# Fitting a minibinder to an RNA 2',3'-cyclic phosphodiesterase

This site on a Streptomyces RNA 2',3'-cyclic phosphodiesterase poses a mixed chemical problem: positively charged arginines and polar histidines lie among aromatic rings and prolines. A binder must compensate the polar groups for the water it displaces while also fitting the nonpolar surfaces.

Target sequence: MRLFAAVLPPEPVLDELTTAVRELHHLPGAGRLRWTDPGGWHLVLAFFGDVPPERVPELRERLGRVAGRHDRHQLSLTGGGRFAQRVLWAGVAGQVGALRGLAAASTAAGRHSGIALDDHRPYHPHLTIARGRDRVDLTPYASALTDVAGTPWTVTGFTLLRSHLPAEGLPGQRPRYEPLASYPLRQATPNGPAGKG

Starting binder, a helical protein of 79 residues: ESLEDLFNEFFDEFDGDESDQLLYQMLEALKEAEKKAPSAQEELQRFLKALLDQAAQGRISPKEVFNLFRDAVDALINQ

Here is the predicted structure of the unmutated complex.
Amino acid sequence: MRLFAAVLPPEPVLDELTTAVRELHHLPGAGRLRWTDPGGWHLVLAFFGDVPPERVPELRERLGRVAGRHDRHQLSLTGGGRFAQRVLWAGVAGQVGALRGLAAASTAAGRHSGIALDDHRPYHPHLTIARGRDRVDLTPYASALTDVAGTPWTVTGFTLLRSHLPAEGLPGQRPRYEPLASYPLRQATPNGPAGKG
Amino acid sequence: ESLEDLFNEFFDEFDGDESDQLLYQMLEALKEAEKKAPSAQEELQRFLKALLDQAAQGRISPKEVFNLFRDAVDALINQ
């Protein structure tokens, strides 16, 4: 099973992003990009790859323990950028330290479930909105995202998803994402991140 | 040709959610190499071209290109 853990922004936040992305479609070359379907917008915490079905129960159990040890936190979609000329993304602001901690713990849960993962590498919070092709320059698109400032939301949990890749030879097909489990985060304590700052 | 330009040439072979963090990690490693070992840029370019040539021959995967090059950059920075 092709699995990953992600934070799914709430519908009002996705609606704001939809409006911002529509403006990008007016830029030259937009038709040559591979735009992510809004139904597939997510903040990846960890990508587990192809997980044997017999390992999934342990992975789910470990992710449940991760959720029980991490607090709810506030994020917003803010700005954007690119990774080389291949990935166009919306940026993330707010309590990003909490998000990084959750991502690192999710990756470690995968590794402890017997998945080959490298959890000693840096993590960049991002929401992919398009992928480059045909040598399209993403710089104007990334520059247009600079002023995006989305409504803050509270991350109350994360989701384990199965990715269903599109069938080969069916043009215009997109990955389908199936939720397998949802993990509520712990209510923040009164002495949470603000008290340590 | 910059290291970023070399990666842009290779990307037609590697695409998807899995690649995003690997690509980010590579770009961060390159930034650190420019800061900590600026004299190593020509060596890194030669190594990347060798990895891309092996990938073009089908001897290594695109994911292996990312992992091997990132590890080489880290090794140079930490020496």

All structures and outcomes here are computed predictions, not measurements. Each step makes one or more replacements in the running best, the most favoured binder so far.

## p.Phe10Leu/p.Asp12Lys/p.Gly16Ser

In binder helix 1, Phe10 has no steady target contact and Asp12 forms a salt bridge with target Arg86. Gly16, in the following loop, hydrogen-bonds through its backbone to target Arg131. How would you characterise the impact of these replacements on the bound state?

It is predicted to be stabilised, and all three are carried forward. Lys12 pairs with target Asp134, Ser16 retains the backbone bond, and Leu10 stays off the interface. The new charge pair may help, but no replacement can be credited individually.

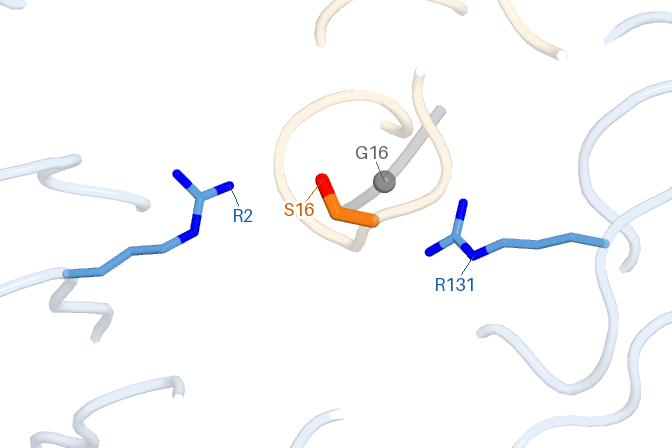
The p.Gly16Ser replacement near target Arg2 and Arg131, with the old residue gray, the new one orange and target residues blue. Here and below, any dashes link polar atoms that lie close in one sampled model; the text follows the consensus of the predictions, so the two can differ.

## p.Gln21Met

Gln21, in binder helix 2, rests against target Tyr123 and His124 and hydrogen-bonds to the latter's backbone. Is binding up, down or flat with methionine here?

Up, by prediction, so Met21 stays. It touches the same residues without the hydrogen bond, and binder Asp20 loses its bond to target His126. A flexible nonpolar chain probably suits these rings well enough to outweigh both losses.

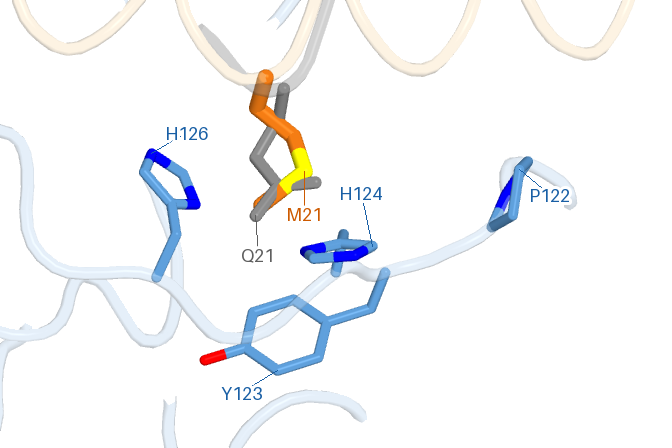
The p.Gln21Met replacement beside target Tyr123, His124 and His126.

## p.Gln25Val

Further along helix 2, Gln25 lies against target Arg121 and Pro122 and hydrogen-bonds to the proline's backbone. Is the valine variant expected to keep, gain or lose binding?

It is likely to lose binding and is set aside. Valine touches both residues but cannot supply the hydrogen bond, and binder Asp74 loses its salt bridge to target Arg121. These polar losses plausibly explain the decline.

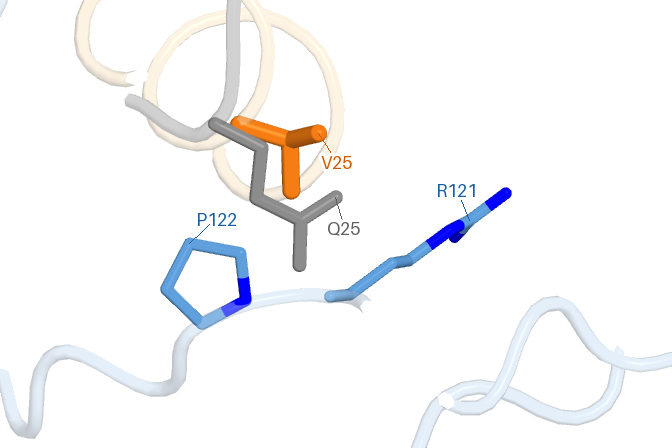
The p.Gln25Val replacement with target Arg121 and Pro122.

## p.Glu18Val/p.Tyr24Phe

In helix 2, Glu18 pairs with target Arg2 and touches Phe47, while Tyr24 meets target Phe83, Pro122 and His124. Imagine a binder differing from the running best only by these replacements. How would its affinity compare?

Predicted affinity is far lower, and neither is kept. The packing partners remain, but Val18 cannot form the salt bridge. Either that loss or the missing tyrosine hydroxyl could be responsible.

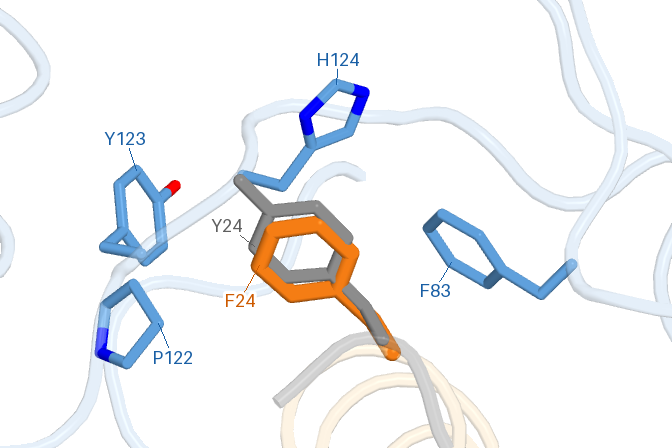
The p.Tyr24Phe replacement among target Phe83, Pro122 and His124.

## p.Asp17Ser/p.Lys49Arg

Asp17, in helix 2, hydrogen-bonds to target His42 and Tyr177 and pairs with Arg131. Binder Lys49, in helix 3, has no lasting target contact. True or false: this variant binds less well than the running best?

False; it is predicted to bind better, and both replacements stay. Ser17 keeps the bond to target His42 and trades the other partners for Phe47. Binder Met21 shifts from target His124 to His126, and Arg49 gains no partner. A small neutral residue may fit position 17 more easily, though its effect is not isolated.

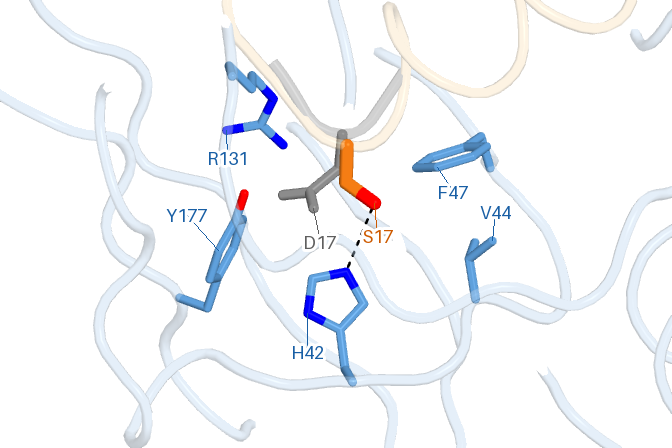
The p.Asp17Ser replacement near target His42, Phe47, Arg131 and Tyr177.

## p.Arg70Ile

Arg70, in binder helix 4, lies against target Arg121 despite their shared positive charge. Would you expect isoleucine to destabilise the complex?

Yes, the modelled complex is destabilised, so Arg70 remains. Isoleucine still touches target Arg121, but binder Asn8 and Met21 lose contact with target Arg86 and His126, respectively. The long arginine may help position the binder, outweighing any repulsion.

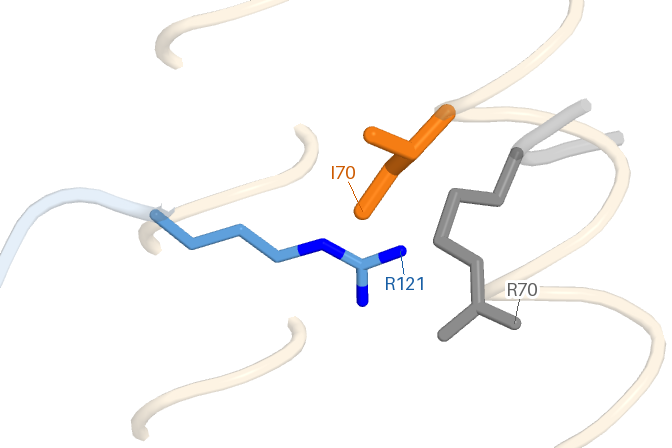
The p.Arg70Ile replacement beside target Arg121.

## p.Gln25Met

Gln25 of helix 2 still contacts target Arg121 and Pro122, bonding to the proline's backbone. What impact would methionine have on the bound state?

It is predicted to be strongly destabilised, and glutamine stays. Met25 preserves the local packing without the hydrogen bond. Other contacts rearrange: binder Leu23 gains target Ala84, for example, while Arg70 parts from target Arg121. A long side chain apparently cannot substitute for the amide.

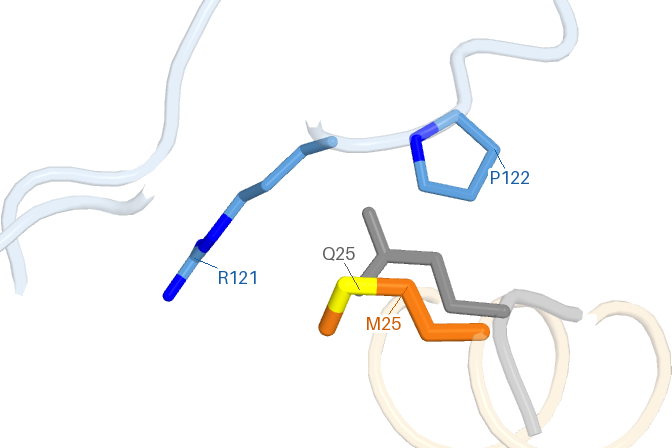
The p.Gln25Met replacement with target Arg121 and Pro122.

## p.Met21Glu

Met21 of helix 2 now nestles among target Phe47, Tyr123 and His126. Does glutamate send binding up or down, or leave it flat?

Predicted binding goes down, so Met21 is retained. Glu21 only grazes target His126. Binder Gln25 loses its bond to the backbone of target Pro122, although Tyr24 picks one up. A carboxylate is probably too costly to bury among these rings.

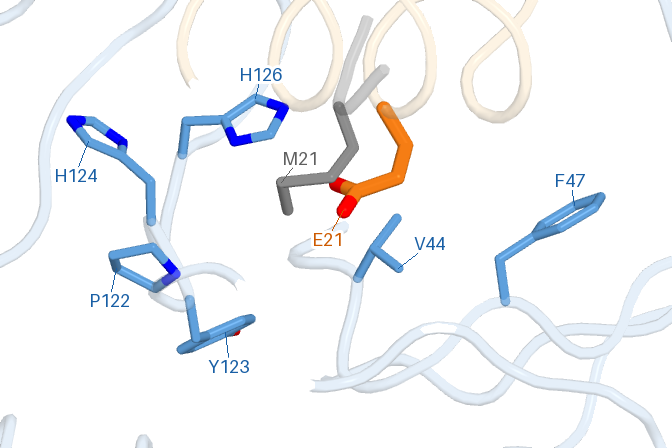
The p.Met21Glu replacement near target Phe47, Tyr123 and His126.

## p.Tyr24Asn

Tyr24, in helix 2, spans target Phe83, Pro122 and His124. Should the asparagine variant keep, gain or lose binding?

It is expected to lose binding heavily and is dropped. Asn24 reaches only target Phe83, and binder Met21 slips from target Tyr123 and His126. The large ring seems both to fill this space and to support neighbouring contacts.

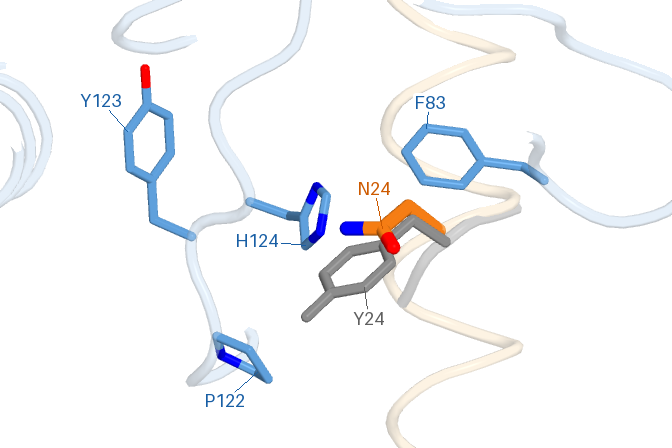
The p.Tyr24Asn replacement with target Phe83, Pro122 and His124.

## p.Ser17Asp/p.Asp20Glu

In helix 2, Ser17 contacts target His42 and Phe47. Binder Asp20 touches target Val87, hydrogen-bonds to Thr128 and pairs with Arg131. Picture the running best with just these replacements. How would its affinity compare?

Computed affinity is much lower, and both are discarded. Asp17 regains target Arg131 and Tyr177, and Glu20 adds a bond to target His126. However, binder Asp15 trades its salt bridges with target Arg34 and Arg131 for Arg2, and binder Phe11 leaves target Arg86. Added charge, added length or both may displace neighbouring residues.

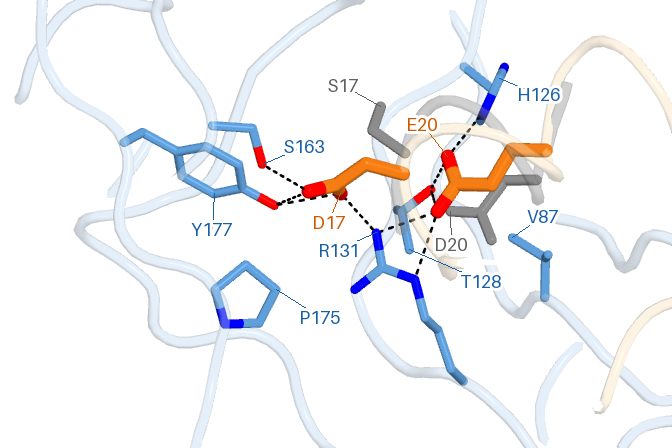
The p.Ser17Asp/p.Asp20Glu replacements near target His126, Thr128, Arg131 and Tyr177.

## p.Phe11Tyr

Phe11, in helix 1, leans on target Arg86. True or false: with tyrosine here, the binder no longer binds as well as the running best?

True, predicted binding is far weaker, and Phe11 stays. Tyr11 touches target Arg86 and Val87, while binder Asp71 pairs with target Arg121 but approaches the like-charged Asp118. Burying the hydroxyl might be costly, but the contacts do not explain so large a fall.

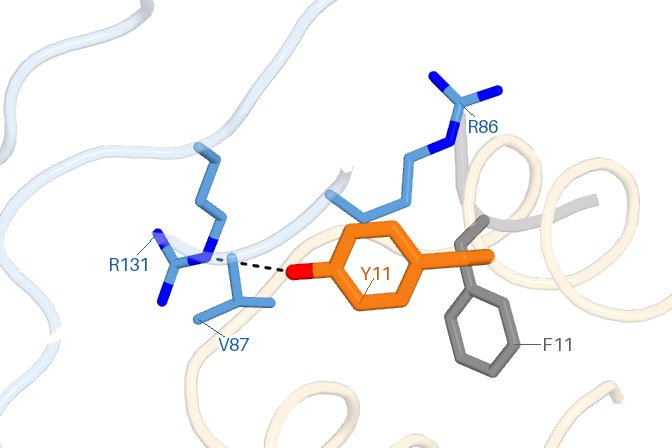
The p.Phe11Tyr replacement beside target Arg86, Val87 and Arg131.

## p.Phe7Leu

Phe7, also in helix 1, makes no consistent contact with the target. Would you expect leucine to destabilise the complex?

No, the complex is predicted to be stabilised, and Leu7 joins the running best. It has no steady target contact either, but binder Asn8 gains a hydrogen bond to the backbone of target Gln85. The smaller side chain may let helix 1 settle differently.

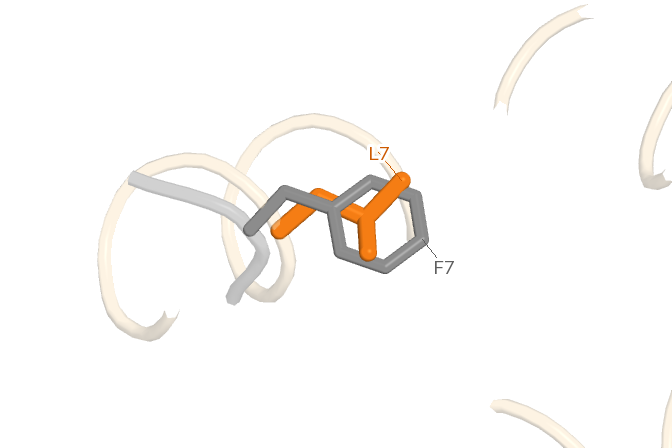
The p.Phe7Leu replacement, with no target residue close enough to draw.

## p.Phe14Glu/p.Glu28His/p.Glu32Lys

Glu28, in helix 2, touches target Pro122. Binder Glu32 in that helix and Phe14 in the preceding loop lack steady target partners. How would you describe the effect of these replacements on the bound state?

The modelled bound state is essentially unaltered, and the running best stands. Glu14 makes a backbone hydrogen bond to target Arg34, His28 still meets the proline, and Lys32 stays unengaged. These positions may be tolerant, or their effects may cancel.

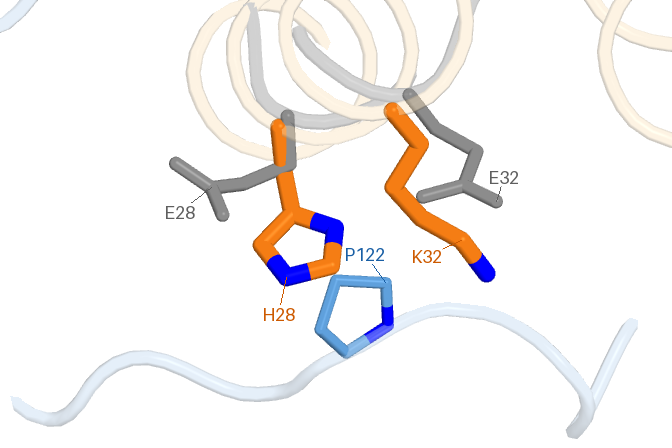
The p.Glu28His/p.Glu32Lys replacements with target Pro122.

## p.Glu28His

Here Glu28, resting on target Pro122 from helix 2, is replaced alone. Is binding up, down or flat?

Roughly flat in the prediction, so Glu28 remains. Histidine keeps the proline contact, though binder Asp20 loses its packing against target Arg131. Position 28 does not appear to need a negative charge.

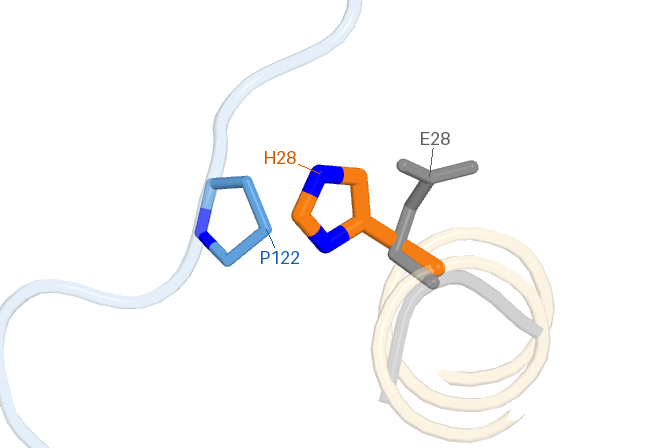
The p.Glu28His replacement beside target Pro122.

## p.Arg70Ile with Leu7 present

Arg70 of helix 4 still sits against the like-charged target Arg121, but the running best now carries Leu7. Is the isoleucine variant expected to keep, gain or lose binding?

A large loss is predicted, and arginine is retained. Ile70 keeps the local contact, but binder Glu4 loses target Arg82 and Ala84, and binder Asn8 loses its bond to target Gln85. New contacts from binder Lys12 and Asp15 apparently cannot compensate. These distant changes again suggest that Arg70 helps orient the binder.

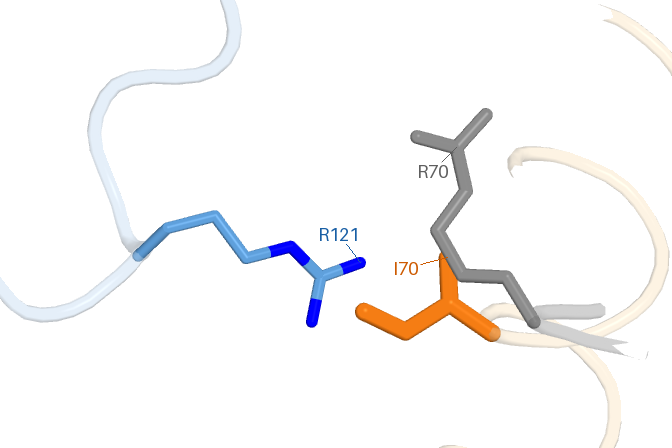
The p.Arg70Ile replacement next to target Arg121.

## p.Gln25Phe

Gln25, in helix 2, touches target Arg121 and Pro122 and bonds to the latter's backbone. Suppose phenylalanine takes its place. How would affinity compare with the running best?

Modelled affinity is lower, so glutamine stays. Phe25 touches only target Arg121, and binder Tyr24 and Glu28 also lose target Pro122. Like valine and methionine, phenylalanine lacks the amide that probably secures this target loop.

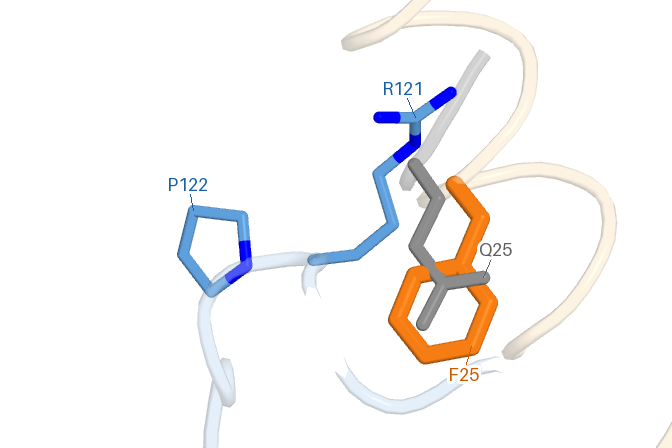
The p.Gln25Phe replacement with target Arg121 and Pro122.

## p.Lys63Arg

Lys63, in helix 4, has no regular target partner. True or false: arginine here weakens binding relative to the running best?

False; predicted binding is about the same, and the replacement is not adopted. Arg63 comes near target Arg2, but the like charges seem to cost little, perhaps because water screens them.

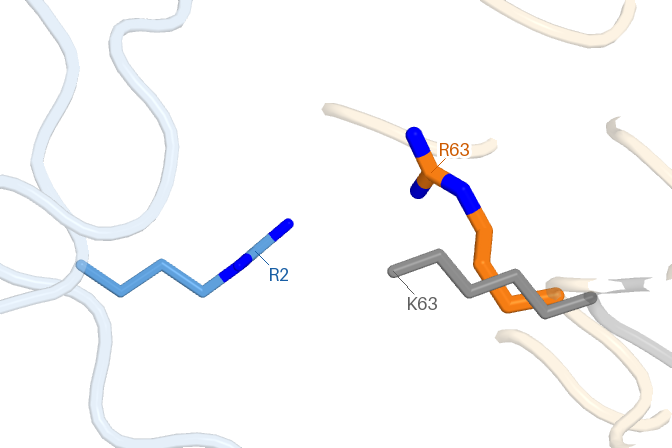
The p.Lys63Arg replacement near target Arg2.

## p.Phe11Tyr/p.Leu27Phe/p.Arg70Asn

Phe11 in helix 1 contacts target Arg86, Leu27 in helix 2 contacts target Phe83 and Ala84, and Arg70 in helix 4 contacts target Arg121. Would you expect these replacements to destabilise the complex?

Yes, severe destabilisation is predicted, and none is kept. Tyr11 adds target Val87, Phe27 loses target Phe83, and Asn70 has no steady partner. Binder Glu4 and Asn8 also lose interactions. The result agrees with earlier steps at positions 11 and 70, but leaves the effect of Phe27 unknown.

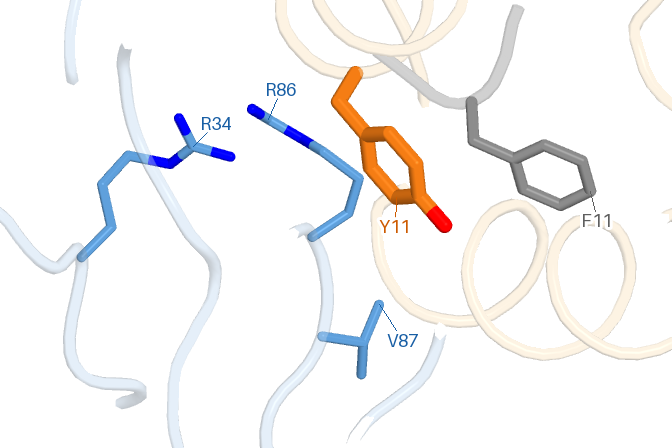
The p.Phe11Tyr replacement near target Arg34, Arg86 and Val87, with the old binder laid onto the new pose.

## The resulting design and what this target wants

The overall best emerges from the p.Phe7Leu step and carries p.Phe7Leu/p.Phe10Leu/p.Asp12Lys/p.Gly16Ser/p.Asp17Ser/p.Gln21Met/p.Lys49Arg. It is predicted to bind far better than the starting design, with a confidently modelled interface.

Final sequence: ESLEDLLNELFKEFDSSESDMLLYQMLEALKEAEKKAPSAQEELQRFLRALLDQAAQGRISPKEVFNLFRDAVDALINQ

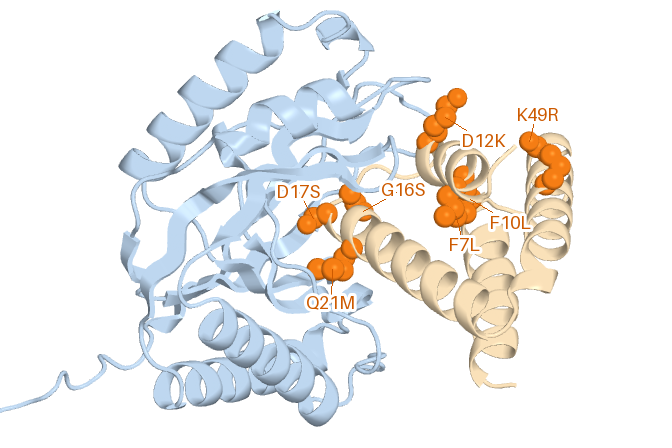
The whole final complex, with the target pale blue, the binder pale orange and side chains that differ from the start as orange spheres.

The predictions favour an interface centred on binder helix 2, with acidic residues around its start. Asp15 pairs with target Arg34 and Arg131, Glu18 with target Arg2, and Asp20 with target Arg131. Small, neutral Ser17 and short Asp20 appear preferable, although the evidence comes only from combined replacements.

Further along, they favour nonpolar Met21 among the target's rings, a large aromatic side chain at Tyr24, and the Gln25 amide bonded to the backbone of target Pro122. Binder Leu27 covers target Phe83 and Ala84. On the flanks, they favour Phe11 against target Arg86, Arg70 against target Arg121, and leucine over phenylalanine at position 7.

The changes to avoid, according to the predictions, are a negative charge at binder position 21, a small polar residue at 24, nonpolar residues at 25, tyrosine at 11 and isoleucine at 70, even though the last removes an apparent charge clash.